The target is a GNAT family N-acetyltransferase from Bacillota: MVTISFKADENRSIALDENIEIGECTYQVSDGIWVINHTFVEPEYGGQGIAKQLVDNIIWQAREANTKVSATCSYAINLFNKTDDYNDVLIDD

The starting antibody Fv (chains numbered sequentially and prefixed H: and L:, target residues unprefixed): VH: QVQLVQSGAEVKKPGASVKVSCKGSGYTLTEYYMHWVRQAPGQRLEWIGEIDSDGSDAKYNQKFKGRVTLTVDISASTAYMELSSLRSEDTAVYYCAREDSDPFDVIWGQGTLVTVSS VL: DVVMTQSPLSLPVTPGEPASISCRSSQSFVNKLALSSFNWYLQKPGQSPQLLIYGASNRASGVPDRFSGSGSGTDFTLKISRVEAEDVGVYYCMQLVKYPDTFGQGTKVEIK

Every structure and outcome here is a computer prediction, with nothing measured in a laboratory.

The first trial, H:E99->Q, changes a CDR-H3 glutamate whose backbone hydrogen-bonds to the target's S74. The variant is a poorer predicted binder than the start. It cannot be placed reliably on the target, so contacts offer no explanation.

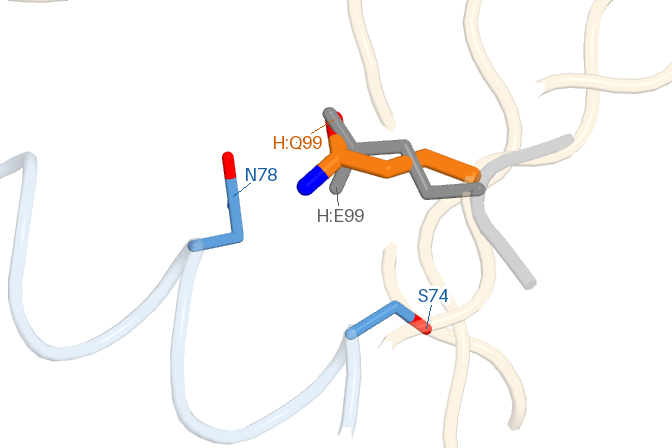
H:E99->Q overlaid on the earlier pose near S74 and N78, with the old side chain gray, the new one orange and target residues blue. Throughout, dashed lines are the polar contacts of just the one model drawn; some don't hold up in repeat predictions, and the text doesn't count them.

H:Y33->S removes a CDR-H1 ring that rests against Y75 and N78. The modelled interaction gets weaker. No dependable pose emerges, but serine is probably too small to cover that surface.

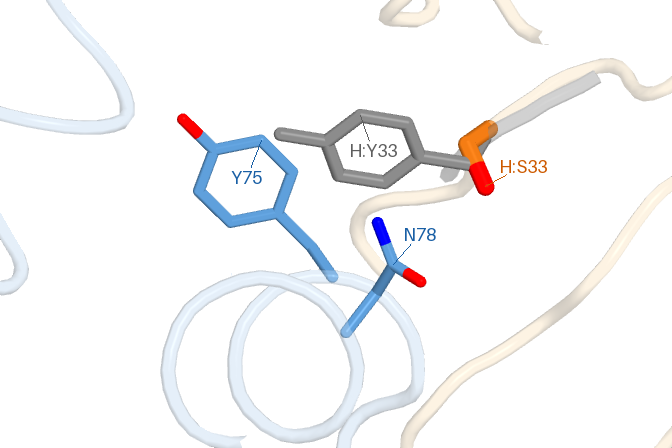
H:Y33->S overlaid on the earlier pose beside Y75 and N78.

H:E99->T revisits the glutamate bonded to S74. The result is a far better predicted binder and becomes the current lead. Threonine only grazes S74, while H:H35 gains a hydrogen bond to N78. Since glutamine also removes the charge, threonine's shorter, branched shape is the likelier advantage.

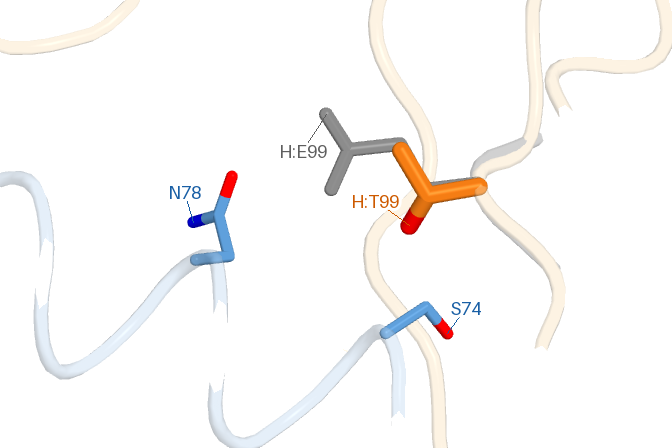
H:E99->T beside S74 and N78.

Next comes H:S101->H/L:L35->I/L:L96->D. The serine contacts C73 and hydrogen-bonds to S74; L:L35 contacts I77, F80 and L90 and bonds to N81; L:L96 skims N81 and K82. The combination is predicted to be harmful. Histidine keeps contact without the hydrogen bonds, isoleucine reaches only I77, and aspartate stays peripheral. Either loss could be responsible.

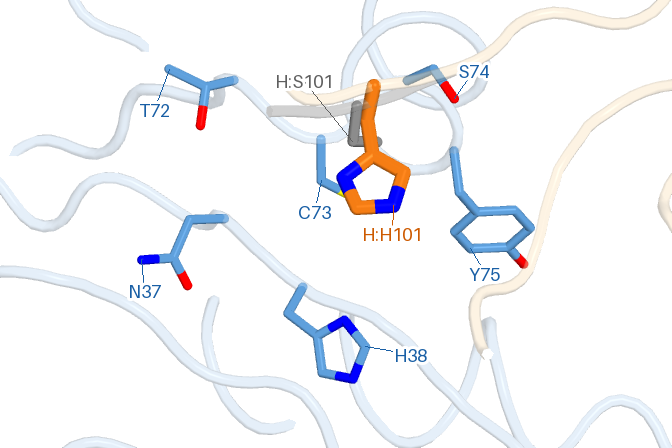
H:S101->H near H38, C73 and S74.

H:Y33->N/L:L33->H/L:V97->Q replaces the ring against Y75 and N78, a leucine whose backbone bonds to D93, and a valine near N81 and K82. By the model, this variant is far less likely to bind. Its pose is uncertain, though the earlier serine trial makes the missing ring a suspect.

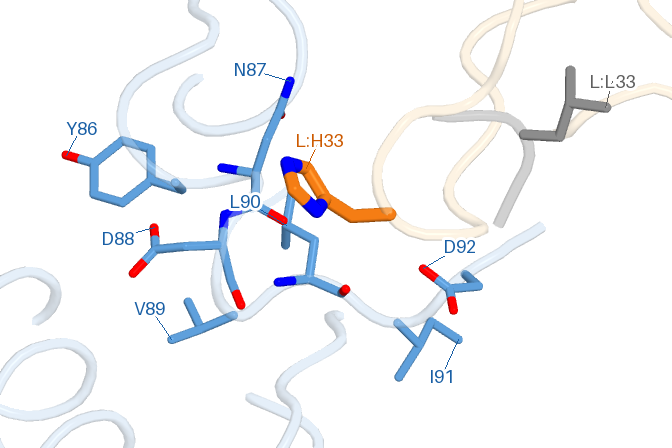
L:L33->H overlaid on the earlier pose near N87, L90 and D92.

H:L29->I reshapes a CDR-H1 residue that brushes H38, T39 and F40. Predicted binding weakens. Isoleucine settles against H38, but CDR-L1 loses contacts with F80 and N87, perhaps because the whole antibody shifts.

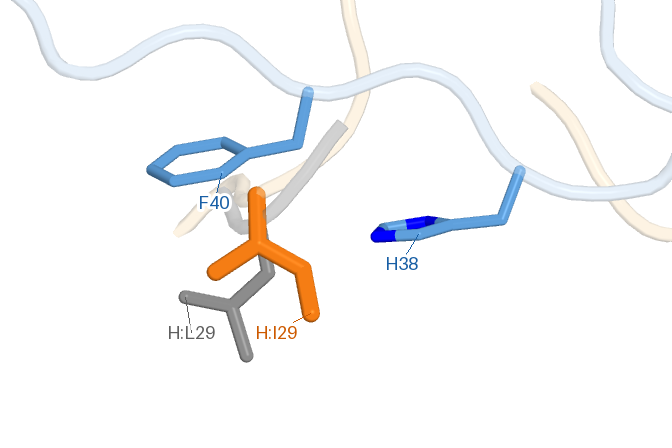
H:L29->I beside H38 and F40.

In H:S56->T/L:F29->Y/L:K32->E, the serine lies against G47, the phenylalanine grazes D93, and the lysine hydrogen-bonds to F80, T83, N87 and D93. This gives a poorer predicted binder. Threonine keeps G47, tyrosine has no stable contact, and glutamate merely skims D93. Charge repulsion there may compound the lost bonds.

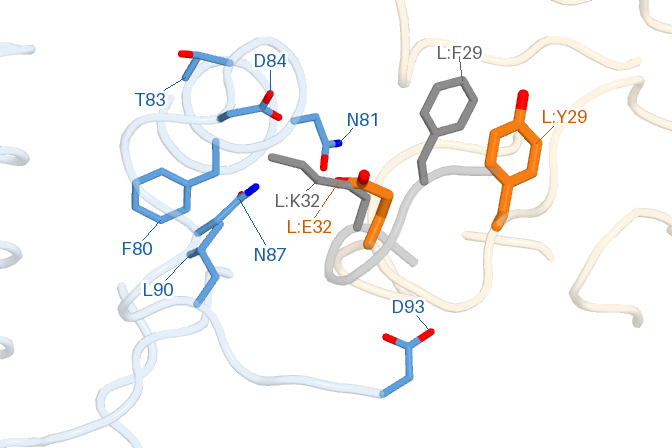
L:K32->E/L:F29->Y near F80, T83, N87 and D93.

H:P103->D changes a CDR-H3 proline with no lasting target contact. The mutation is predicted to be harmful. Aspartate just reaches S74, while H:S101 and H:H35 lose their bonds to S74 and N78. Proline may help shape the loop in this background.

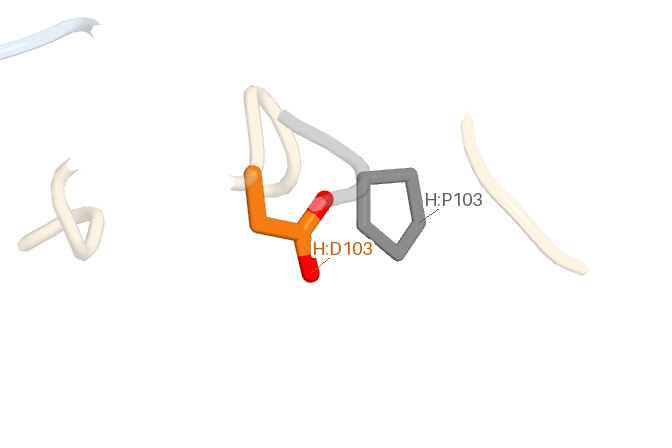
H:P103->D, with the old binder overlaid on the new pose.

H:T30->L/L:N31->G/L:S37->Y alters a threonine bonded to the T39 backbone, an asparagine bonded to I91, D92 and D93, and a serine close to N81. The modelled interaction gets weaker. Leucine meets H38 and tyrosine covers I77 and N81, but glycine only brushes D92. The added packing apparently fails to repay the lost hydrogen bonds.

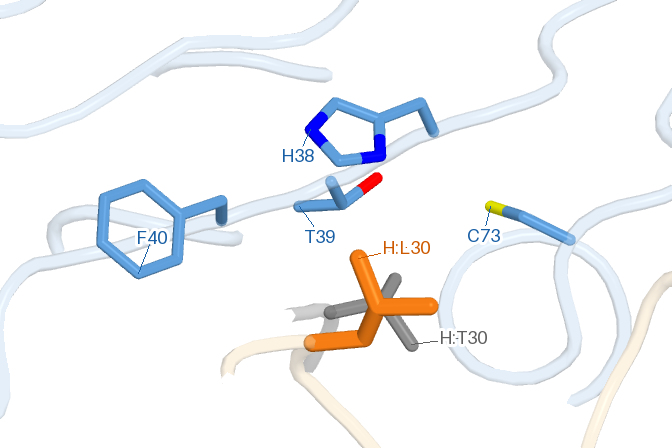
H:T30->L near H38, T39 and F40.

H:Y33->W/L:N31->F/L:L35->V changes the ring on Y75 and N78, that same asparagine, and the leucine against I77, F80 and L90. Binding becomes less likely, by the model. Tryptophan keeps its neighbours and bonds to the Y75 backbone, but phenylalanine finds no steady partner and valine retains only I77. The light-chain losses plausibly dominate.

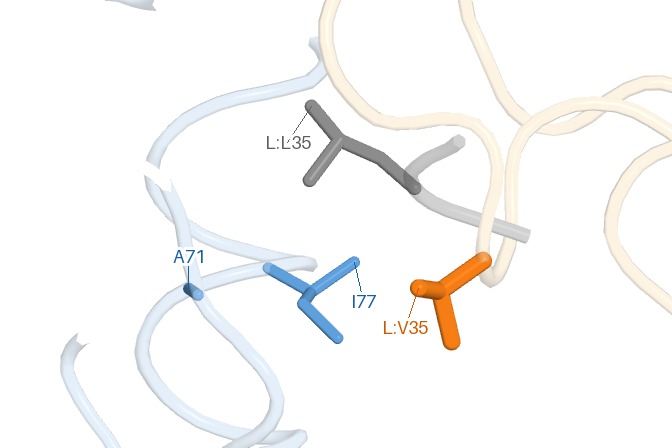
L:L35->V near A71 and I77, with the old binder overlaid on the new pose.

H:L29->P/L:K32->S/L:S36->A replaces the leucine skimming H38 to F40, the lysine bonded to F80, T83, N87 and D93, and a serine grazing I77 and N81. The set is predicted to be helpful and joins H:T99 in the current lead. Proline rests on F40, serine bonds to D93 through both backbone and side chain, and alanine meets I77. L:L33 also gains contacts with A71 and N81. Compact residues may seat both loops better, though their contributions cannot be separated.

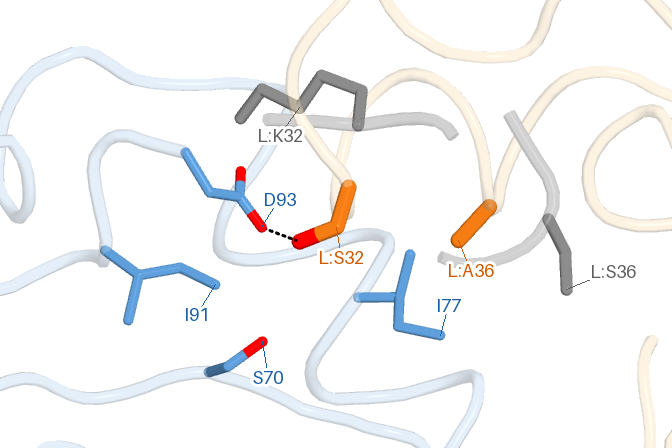
L:K32->S/L:S36->A near I77 and D93, with the old binder overlaid on the new pose.

H:P103->D/H:V106->F/L:N31->G changes two CDR-H3 residues without stable target contacts and the asparagine, which now simply leans on D93. The modelled interaction gets stronger, and all three mutations enter the current lead. Neither heavy-chain residue engages the target and glycine hardly reaches D93, so contacts do not explain the gain. H:P103->D and L:N31->G both appear in earlier unfavorable trials, suggesting that context matters: the asparagine, for instance, now has no hydrogen bonds to the target to lose.

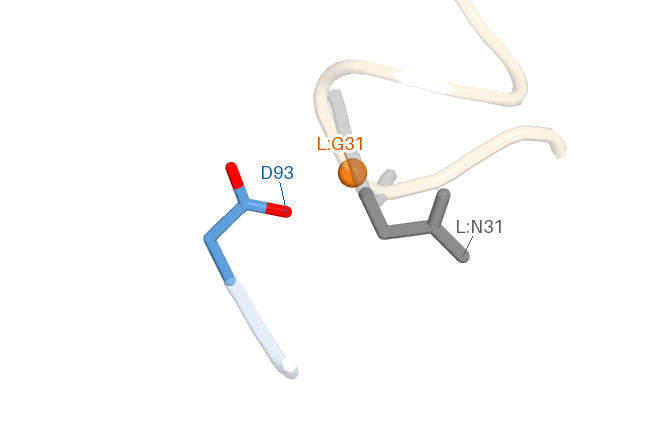
L:N31->G beside D93.

H:Y33->F/H:T99->V/L:S32->I removes hydroxyls from the ring on Y75 and N78, the threonine near S74, and the serine bonded to D93. The variant is a far poorer predicted binder. Phenylalanine loses N78, valine still grazes S74, and isoleucine keeps only the backbone bond. At least one of these hydroxyls probably matters.

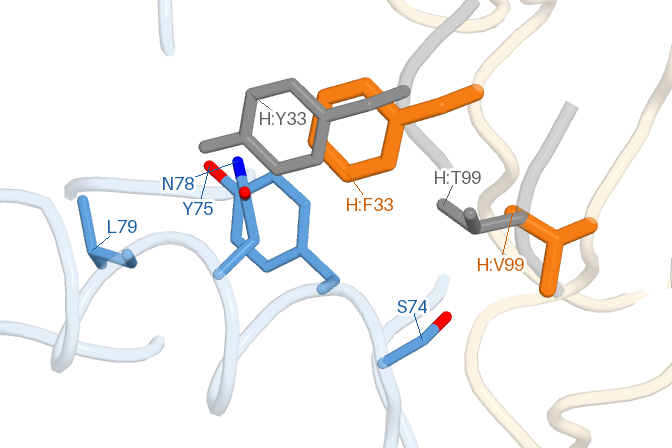
H:Y33->F/H:T99->V near S74, Y75 and N78.

In H:P29->Y/H:S101->I/L:L33->R, the proline bonds to H38 and contacts F40, the serine's backbone bonds to S74, and the leucine nestles among A71, F80 and L90. The modelled interaction gets much weaker. Tyrosine touches F40 and P43 without the H38 bond, isoleucine loses the S74 bond, and H:E31 loses its backbone pairing with T39. Arginine adds a bond to I91, but its charge may suit this hydrophobic patch poorly.

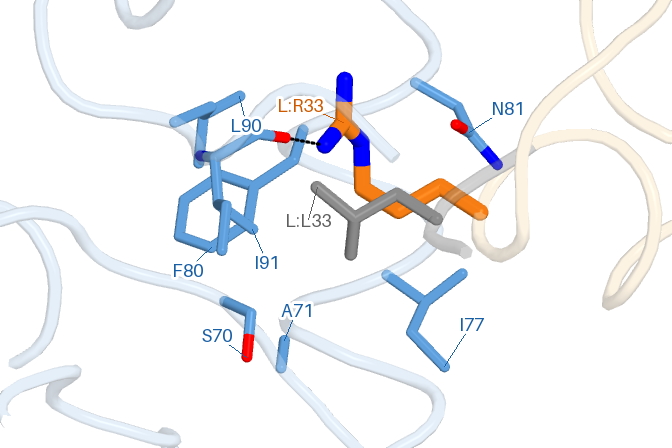
L:L33->R among A71, F80, L90 and I91.

H:P29->S/L:G31->S/L:L35->A replaces the proline on H38 and F40, the glycine near D93, and a leucine now without steady contact. The model makes this variant far less likely to bind. The light-chain positions stay peripheral, while H:S29 disengages and H:E31 loses its bonds to T39 and V41. Proline's rigidity may hold CDR-H1 against that strand.

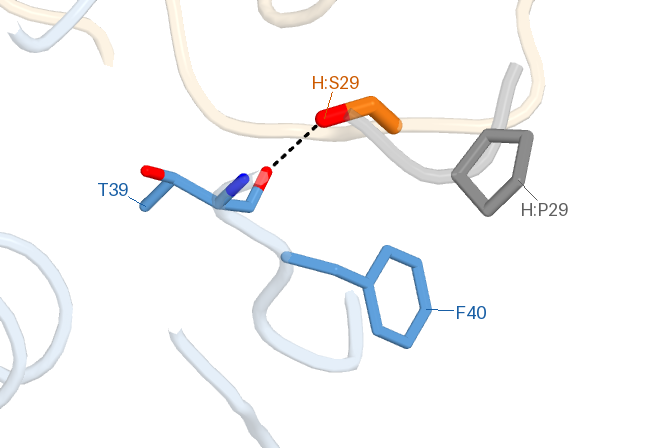
H:P29->S beside T39 and F40.

H:Y32->F takes the hydroxyl from a CDR-H1 ring that lightly touches Y75. Predicted binding is about the same, and the current lead stays. Phenylalanine makes the same faint contact, so this hydroxyl seems dispensable.

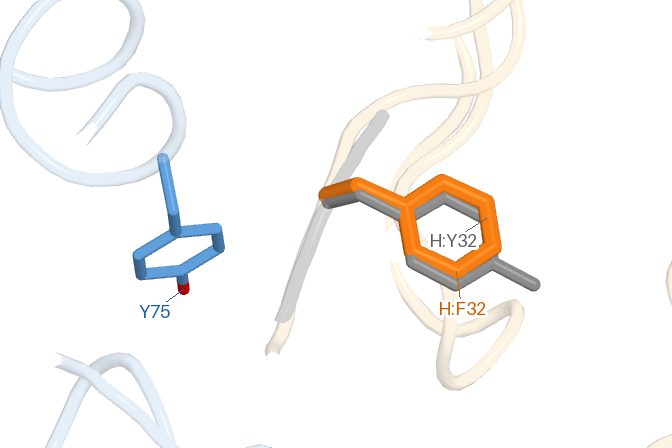
H:Y32->F beside Y75.

The best design overall carries H:L29->P/H:E99->T/H:P103->D/H:V106->F/L:N31->G/L:K32->S/L:S36->A. It is a far better predicted binder than the start, with an interface modelled at moderate confidence.

Its sequence: VH: QVQLVQSGAEVKKPGASVKVSCKGSGYTPTEYYMHWVRQAPGQRLEWIGEIDSDGSDAKYNQKFKGRVTLTVDISASTAYMELSSLRSEDTAVYYCARTDSDDFDFIWGQGTLVTVSS VL: DVVMTQSPLSLPVTPGEPASISCRSSQSFVGSLALASFNWYLQKPGQSPQLLIYGASNRASGVPDRFSGSGSGTDFTLKISRVEAEDVGVYYCMQLVKYPDTFGQGTKVEIK

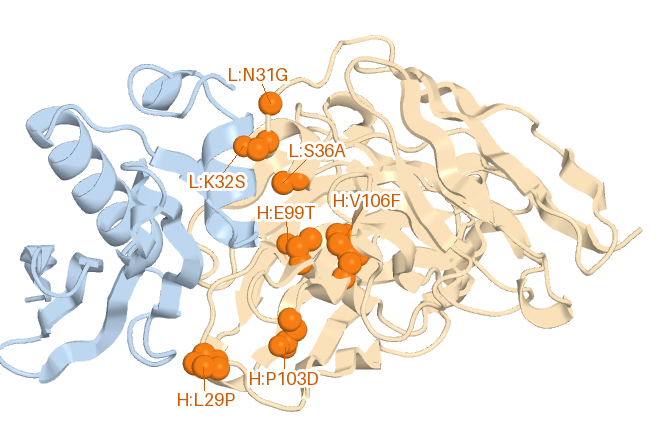
The final complex, with the target pale blue, the binder pale orange and the mutated side chains as orange spheres.

The predictions favor a heavy chain that follows the target's H38 to V41 strand, with proline at H:29 against F40 and H:E31 pairing with the T39 backbone. Along the helix from S74 to K82, they favor tyrosine at H:33, a short polar threonine at H:99, a small hydrogen-bonding residue at H:101, and the acids H:E50 and L:D101 around K82. In CDR-L1, they favor serine at L:32 for D93, a hydrophobic leucine at L:33 for A71, F80 and L90, and a small alanine at L:36 for I77.

They disfavor shrinking the H:33 ring, stripping the hydroxyls at H:33, H:99 and L:32 together, adding an acid near D93, and trading hydrogen bonds for bulk. Many of these preferences rest on grouped mutations or on contacts alone, so they are best read as applying in this sequence context.